The target is an ester cyclase from a Chloroflexota bacterium, possibly just one domain of the protein. The site is a helical surface with adjoining loops, and the binder is a 118-residue nanobody. Nobody has measured binding here: every structure and outcome comes from a computational prediction.

Target sequence: MDLFIRQLVDAWNSHDFDQITLLYDADYRGYDVALARPQQGIADLHYTLAVYWQAFPDLHFTAEQFVFDGEQLALFWRATGTHRGTFLHIPATGHTIEVHGAAHHRLRNRKIVQSLYVWDTAGLLRSLKLLPELST

Starting nanobody: QVQLQESGGGLVQAGGSLRLSCAASGTSSSFPRMGWYRQAPGKEREFVATIFYLGGTNYADSVKGRFTISRDNAKNTVYLQMNSLKPEDTAVYYCAVSSSSRGDMRYWGQGTQVTVSS

Predicted starting complex, target first:
Amino acid sequence: MDLFIRQLVDAWNSHDFDQITLLYDADYRGYDVALARPQQGIADLHYTLAVYWQAFPDLHFTAEQFVFDGEQLALFWRATGTHRGTFLHIPATGHTIEVHGAAHHRLRNRKIVQSLYVWDTAGLLRSLKLLPELST
Amino acid sequence: QVQLQESGGGLVQAGGSLRLSCAASGTSSSFPRMGWYRQAPGKEREFVATIFYLGGTNYADSVKGRFTISRDNAKNTVYLQMNSLKPEDTAVYYCAVSSSSRGDMRYWGQGTQVTVSS
Repeated sequence: MDLFIRQLVDAWNSHDFDQITLLYDADYRGYDVALARPQQGIADLHYTLAVYWQAFPDLHFTAEQFVFDGEQLALFWRATGTHRGTFLHIPATGHTIEVHGAAHHRLRNRKIVQSLYVWDTAGLLRSLKLLPELST
Repeated sequence: QVQLQESGGGLVQAGGSLRLSCAASGTSSSFPRMGWYRQAPGKEREFVATIFYLGGTNYADSVKGRFTISRDNAKNTVYLQMNSLKPEDTAVYYCAVSSSSRGDMRYWGQGTQVTVSS
């Protein structure tokens, strides 16, 4: 596994603002399909992380597949956690989650300057028992 | 380096109130956790309260309902409003912060003395 990808996943799993910030450009822009507003700069990155960490204090990412050319990274991941805090407007349910997603990162000077996160938001809501299973 | 400056300590009679403040400087970083701890003479340092970046709070049982922790993220500052003070609250109060949402606090202030007289 590429050293940068290992460092990024380790930083995400550290739950540490400083470790994560080392890998992101000061001009960072982040787009998350589950969130209405884009992230602008490091302060918005920290706010977004705090939203997820408050809800899922044990949030853990595993890298599953990737394509990386040194400047653009497509990373496919699996996330697990336990819903122990408020997530947006949803009080803690105590349910575990396991969701898949992908991130596209653009790098500049070996730091992430732009990200797009696309992940299974409906799967998360089903895991929380807030949506029915879609079965045939 | 992160530097923490506590203020607001002092001498107060039982039943009185004090408000502690602690500002973090020497960094542009945010802190997912900020908190207050205290140490009475001859005792180990004990947890008082923490506050998470988004405002979630946790309190020691001995201070619930009497103490209120709050924070101002724009100023990197944490506060402790202490009401209905008791002689048992007499201690050095320490501000602490961490860049991590879990685990031990990483940065500690020098402490401010709170003395509650009968």

Numbering runs sequentially along each chain, without an antibody scheme. The nanobody's CDR1 (Ser30, Pro32) rests on the target's Phe17, while CDR2 (Phe52, Tyr53, Leu54) covers a helix bearing the target's Tyr47, Ala50, Val51 and Gln54. CDR3 (Ser99 to Arg102, plus Arg106) runs along the target's His15 to Asp18. Each mutant is built on, and compared with, the best design so far, called the reference.

What do S100A and S101R do in CDR3? The modelled interaction gets much weaker, with no reliable pose. Both serines hydrogen-bonded to the target's His15, and Ser101 also touched its Trp53. Arginine may fit poorly there, though the substitutions cannot be separated.

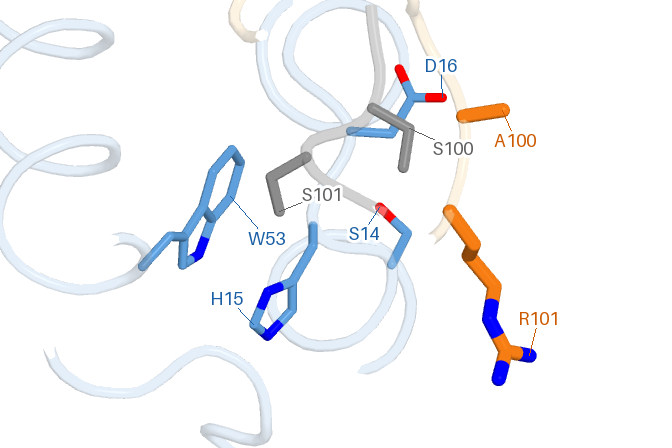
S100A and S101R overlaid on the reference pose near target His15, Asp16 and Trp53, with old side chains gray, new ones orange and target residues blue. These views use one predicted model apiece and draw its polar contacts as dashes; the discussion ignores those that don't recur across predictions.

How about S30T with R102H? The modelled interaction weakens sharply, and the nanobody has no convincing placement. Ser30 lay against the target's Phe17, while Arg102 reached the backbone of its Asn13 and Pro57, a span the shorter histidine may not cover.

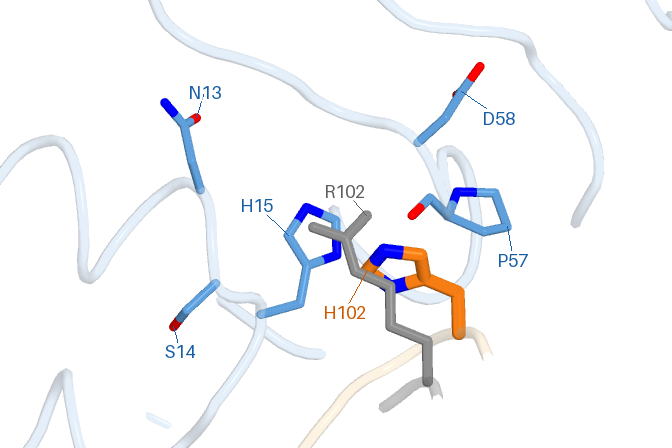
R102H beside target Asn13, His15 and Pro57.

What happens with S30G, F31R and S100K? The modelled interaction is far weaker, without a dependable pose. Ser30 and, marginally, Phe31 touched the target's Phe17, and Ser100 sat against its Asp16. Lysine could in principle pair with that aspartate, but no benefit appears in this combination.

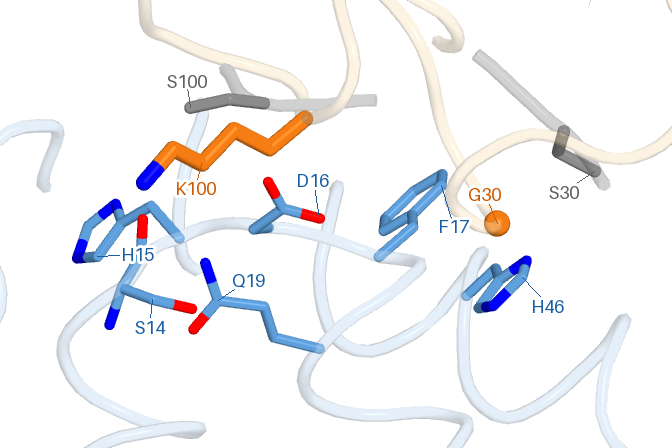
S100K and S30G overlaid on the reference pose near target Asp16 and Phe17.

And P32L with Y107T? The modelled interaction gets stronger, making this mutant the reference. Pro32 touched only the target's Phe17, whereas leucine also reaches Trp53, plausibly covering more aromatic surface. Thr107 gives up the tyrosine's faint contact with target Asp18, and Ser100 loses its hydrogen bond to target His15. Either substitution could account for the gain.

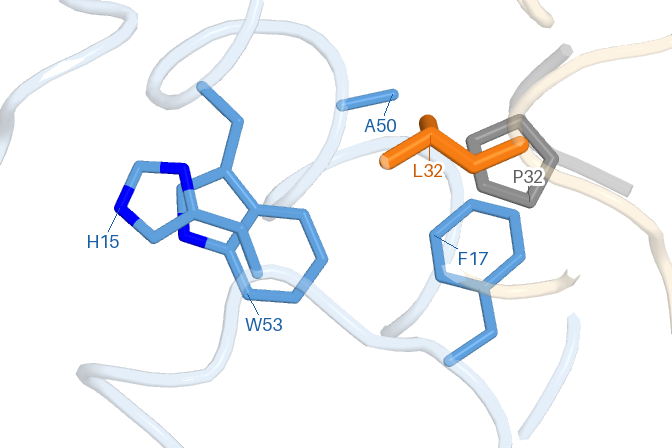
P32L beside target Phe17 and Trp53.

What do S99I and S101N bring? A much weaker modelled interaction, and no trustworthy pose. Ser101 paired with the target's His15 through the backbone. Ser99 did likewise with Phe17 and also hydrogen-bonded to Asp16 and Asp18, acidic partners to which isoleucine offers no hydroxyl.

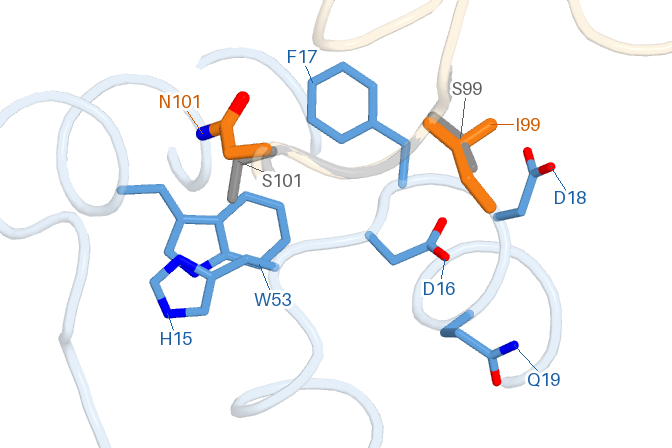
S99I and S101N overlaid on the reference pose near target His15, Asp16 and Asp18.

What if two alanines go in, L32A and S100A? The modelled interaction strengthens, and both carry forward. Ala32 keeps the target's Phe17 but lets go of Trp53, while Ala100 lies against Asp16 as the serine did. Meanwhile, the binder's Ser30 gains packing and a hydrogen bond with target His46. Perhaps a smaller residue 32 lets CDR1 settle closer.

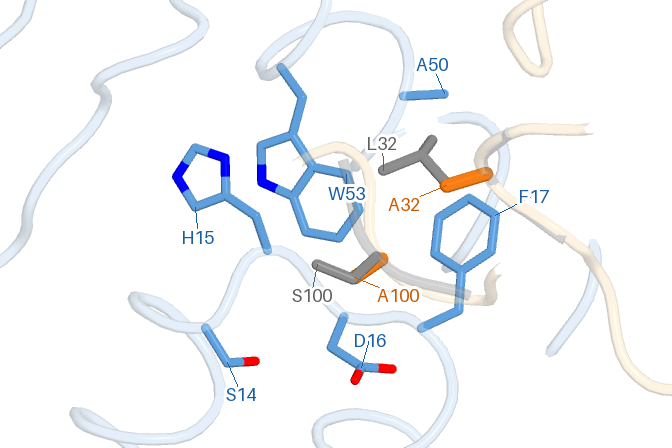
L32A and S100A near target Asp16, Phe17 and Trp53.

How does S99I fare alongside S30N? The modelled interaction becomes far weaker, leaving the pose uncertain. The substitutions replace both the hydroxyl that bonded to the target's His46 and the one serving its two aspartates.

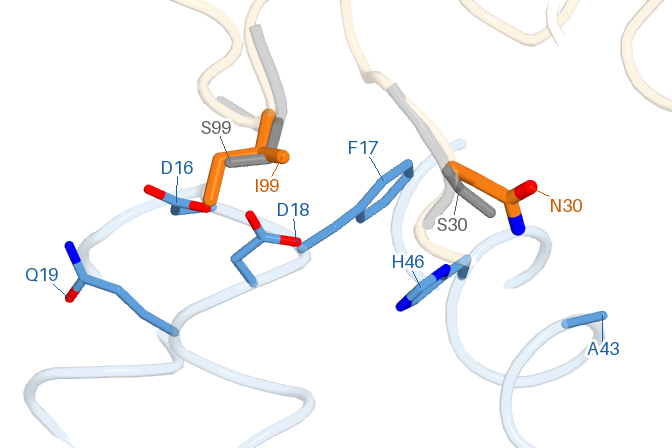
S99I and S30N overlaid on the reference pose near target Asp16, Asp18 and His46.

And S30N with R102N? The modelled interaction is weaker. Asn30 keeps the Phe17 contact and the His46 hydrogen bond on the target, but no longer packs against that histidine. Asn102 loses arginine's bonds to the target backbone and only grazes Ser14, His15 and Pro57, suggesting it is too short to anchor this edge.

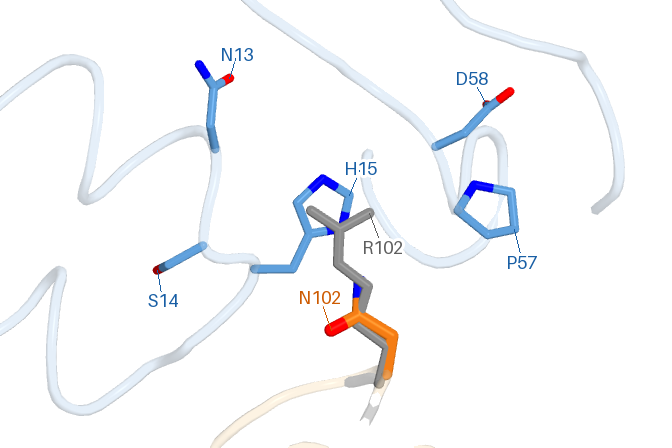
R102N near target Ser14, His15 and Pro57.

What comes of S30Y, A32V and Y53I? The modelled interaction gets much weaker, and no clear pose emerges. All three original residues touched the target's Phe17, with Tyr53 also covering Tyr47 and Ala50. Enlarging two while removing an aromatic ring from the third may spoil their shared fit.

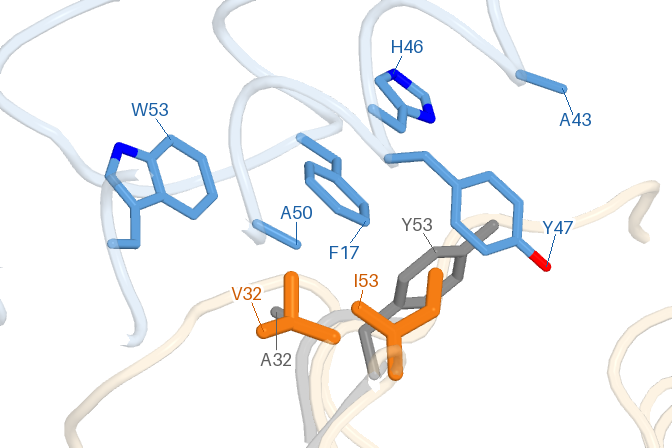
Y53I and A32V near target Phe17, Tyr47 and Ala50.

What about A32P, F52Y and A100S? The result is a far weaker modelled interaction with no settled pose. Two substitutions restore starting residues in place of the alanines against target Phe17 and Asp16. The third adds a hydroxyl to Phe52, which had no stable target contact. The old contacts don't reveal which matters.

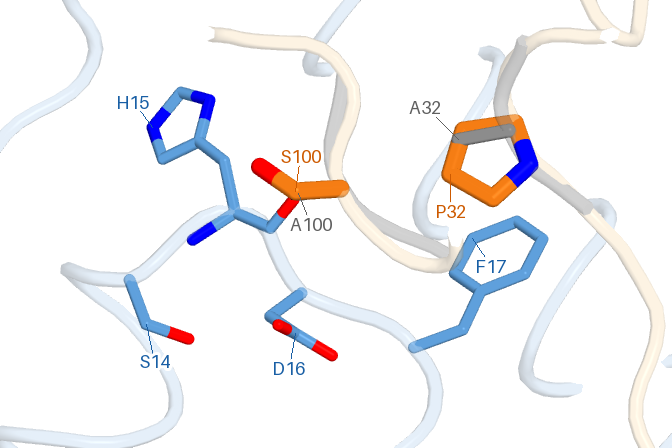
A100S and A32P near target Asp16 and Phe17.

What does A100S do when paired with R106D? The modelled interaction weakens. Ser100 regains its hydrogen bond to the target's His15 backbone, but Asp106 makes no lasting contact where arginine formed a salt bridge with target Asp16. Reversing the charge near an acidic patch probably costs more than the bond returns.

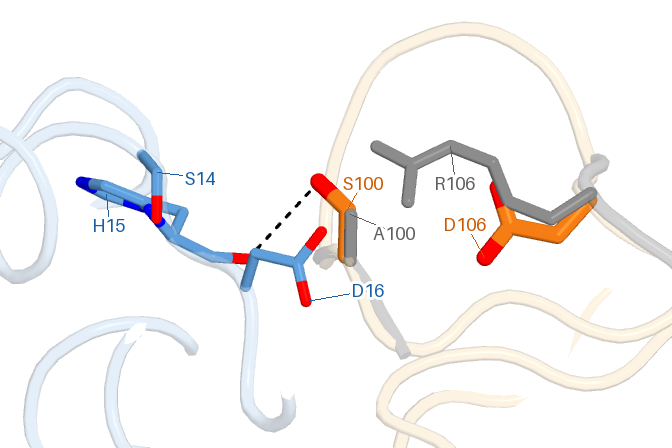
A100S and R106D near target His15 and Asp16.

How do S29L and A32I play out in CDR1? The modelled interaction is much weaker. Leu29 loses serine's slight touch on target Asp18, while Ile32 adds Trp53 to the Phe17 contact. Across the site, the binder's Arg102 loses its hold on target Asn13 and His15, so extra bulk may shift the whole nanobody.

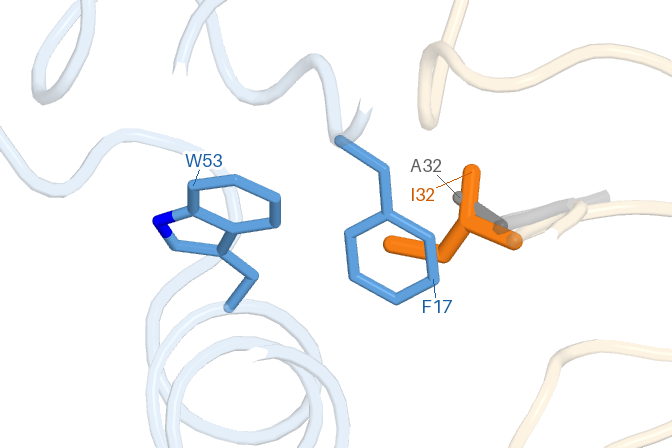
A32I beside target Phe17 and Trp53.

And S30G with A32L? The modelled interaction gets weaker. Glycine abandons the target's His46 and scarcely meets Phe17. Leu32 reaches target Trp53, but the binder's Arg102 again loses Asn13 and His15. Leucine was part of a gain over proline, yet it seems to offer no advantage over alanine.

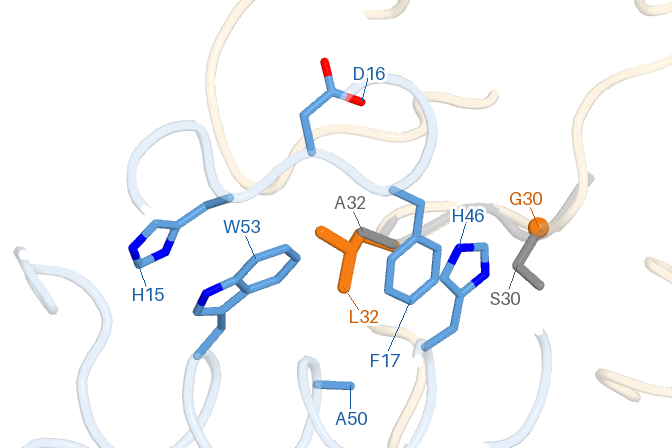
A32L and S30G near target Phe17, His46 and Trp53.

What follows from S29N and S99D? The modelled interaction weakens greatly, with no credible pose. Ser29 only brushed the target's Asp18, but Ser99 bonded to both Asp16 and Asp18. A third carboxylate between them would probably be repelled.

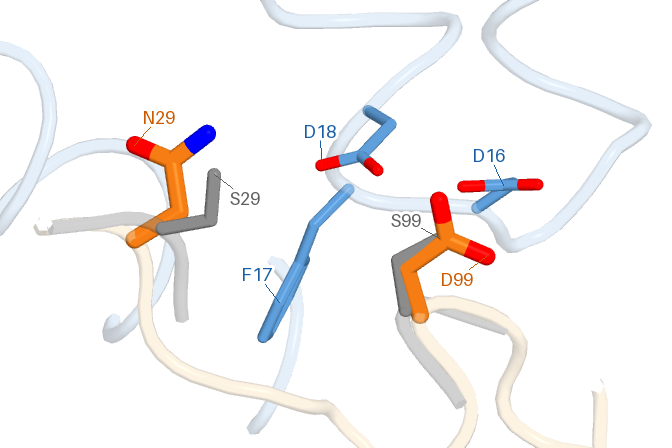
S99D and S29N overlaid on the reference pose near target Asp16 and Asp18.

What of S30I, F31K and S99I? Here the modelled interaction is far weaker and the placement unreliable. Phe31 had little contact with the target's Phe17, so the likelier cost is losing the two hydroxyls that bonded to its His46 and aspartates.

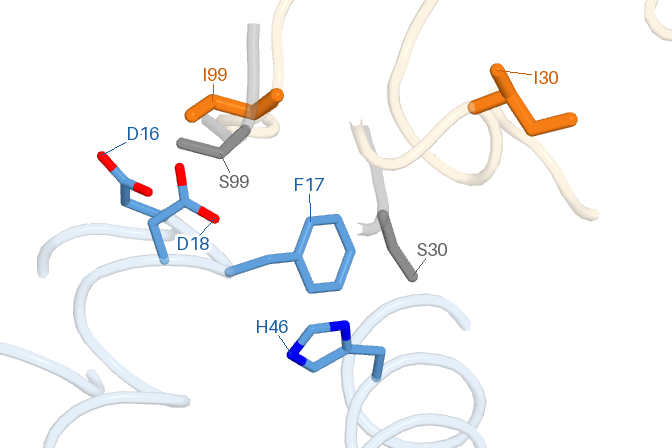
S99I and S30I near target Asp16, Asp18 and His46.

How do F31L and R102Y compare with the reference? They give a much weaker modelled interaction. Leu31 skims the target's Phe17 as before. Tyr102 stays against target His15 but trades backbone bonds to Asn13 and Pro57 for one to Ser14. The binder's Ser29 and Ser101 even gain hydrogen bonds, so the contacts don't explain the size of the drop.

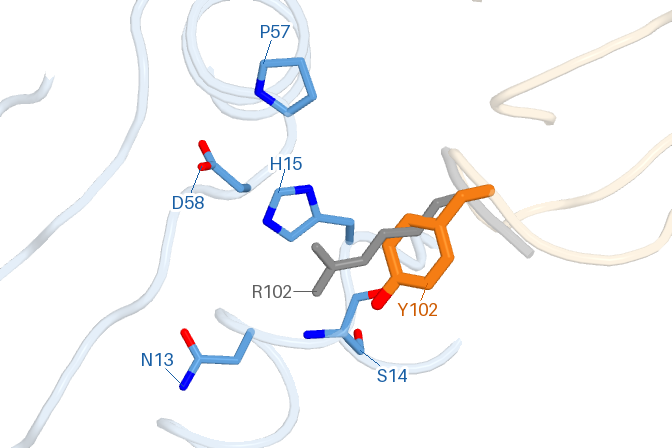
R102Y near target Asn13, Ser14, His15 and Pro57.

What happens with S30T, S101Y and R102H? The modelled interaction grows stronger, and this mutant becomes the reference. Thr30 preserves serine's contacts with target Phe17 and His46. Tyr101 keeps the backbone pairing with target His15, now packs against His15, Phe17, Trp53 and Gln54, and hydrogen-bonds to Gln54. His102 loses target Asn13 but holds His15 and Pro57, and the binder's Phe52 and Leu54 gain contacts with target Gln54.

S30T and R102H fared badly on the starting design, so Tyr101 is a tempting explanation. However, positions 32, 100 and 107 have also changed since then.

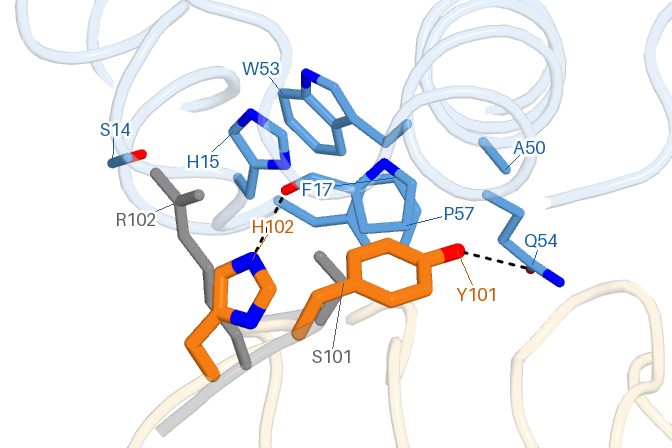
S101Y and R102H near target His15, Phe17, Trp53, Gln54 and Pro57.

That mutant is the best overall, with a confidently modelled interface and a far stronger predicted interaction than the start. It carries S30T, P32A, S100A, S101Y, R102H and Y107T.

Final nanobody: QVQLQESGGGLVQAGGSLRLSCAASGTSSTFARMGWYRQAPGKEREFVATIFYLGGTNYADSVKGRFTISRDNAKNTVYLQMNSLKPEDTAVYYCAVSSAYHGDMRTWGQGTQVTVSS

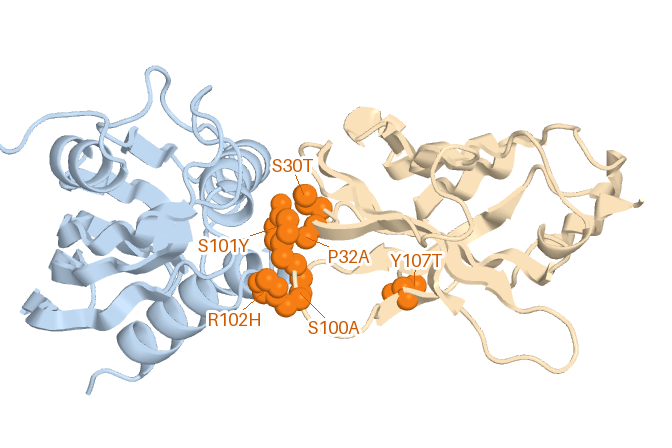
The whole final complex, with the target pale blue, the binder pale orange and side chains that differ from the start as orange spheres.

So what does this target want? Since the substitutions came in groups, each preference is an inference. The predictions favor a CDR3 that pairs its backbone with target His15 and Phe17, with serine at 99 for the two aspartates, alanine at 100 and arginine at 106 for Asp16. They favor tyrosine at 101 among the target's rings, and histidine or arginine at 102 to reach the Pro57 backbone.

In CDR1, they favor a small hydroxyl-bearing residue at 30 for target His46 and alanine at 32 against Phe17, while CDR2 keeps Tyr53 and Leu54 on the target helix. They argue against acidic residues at 99 or 106, isoleucine at 99, glycine at 30, and bulk at 32 that adds one contact while loosening others.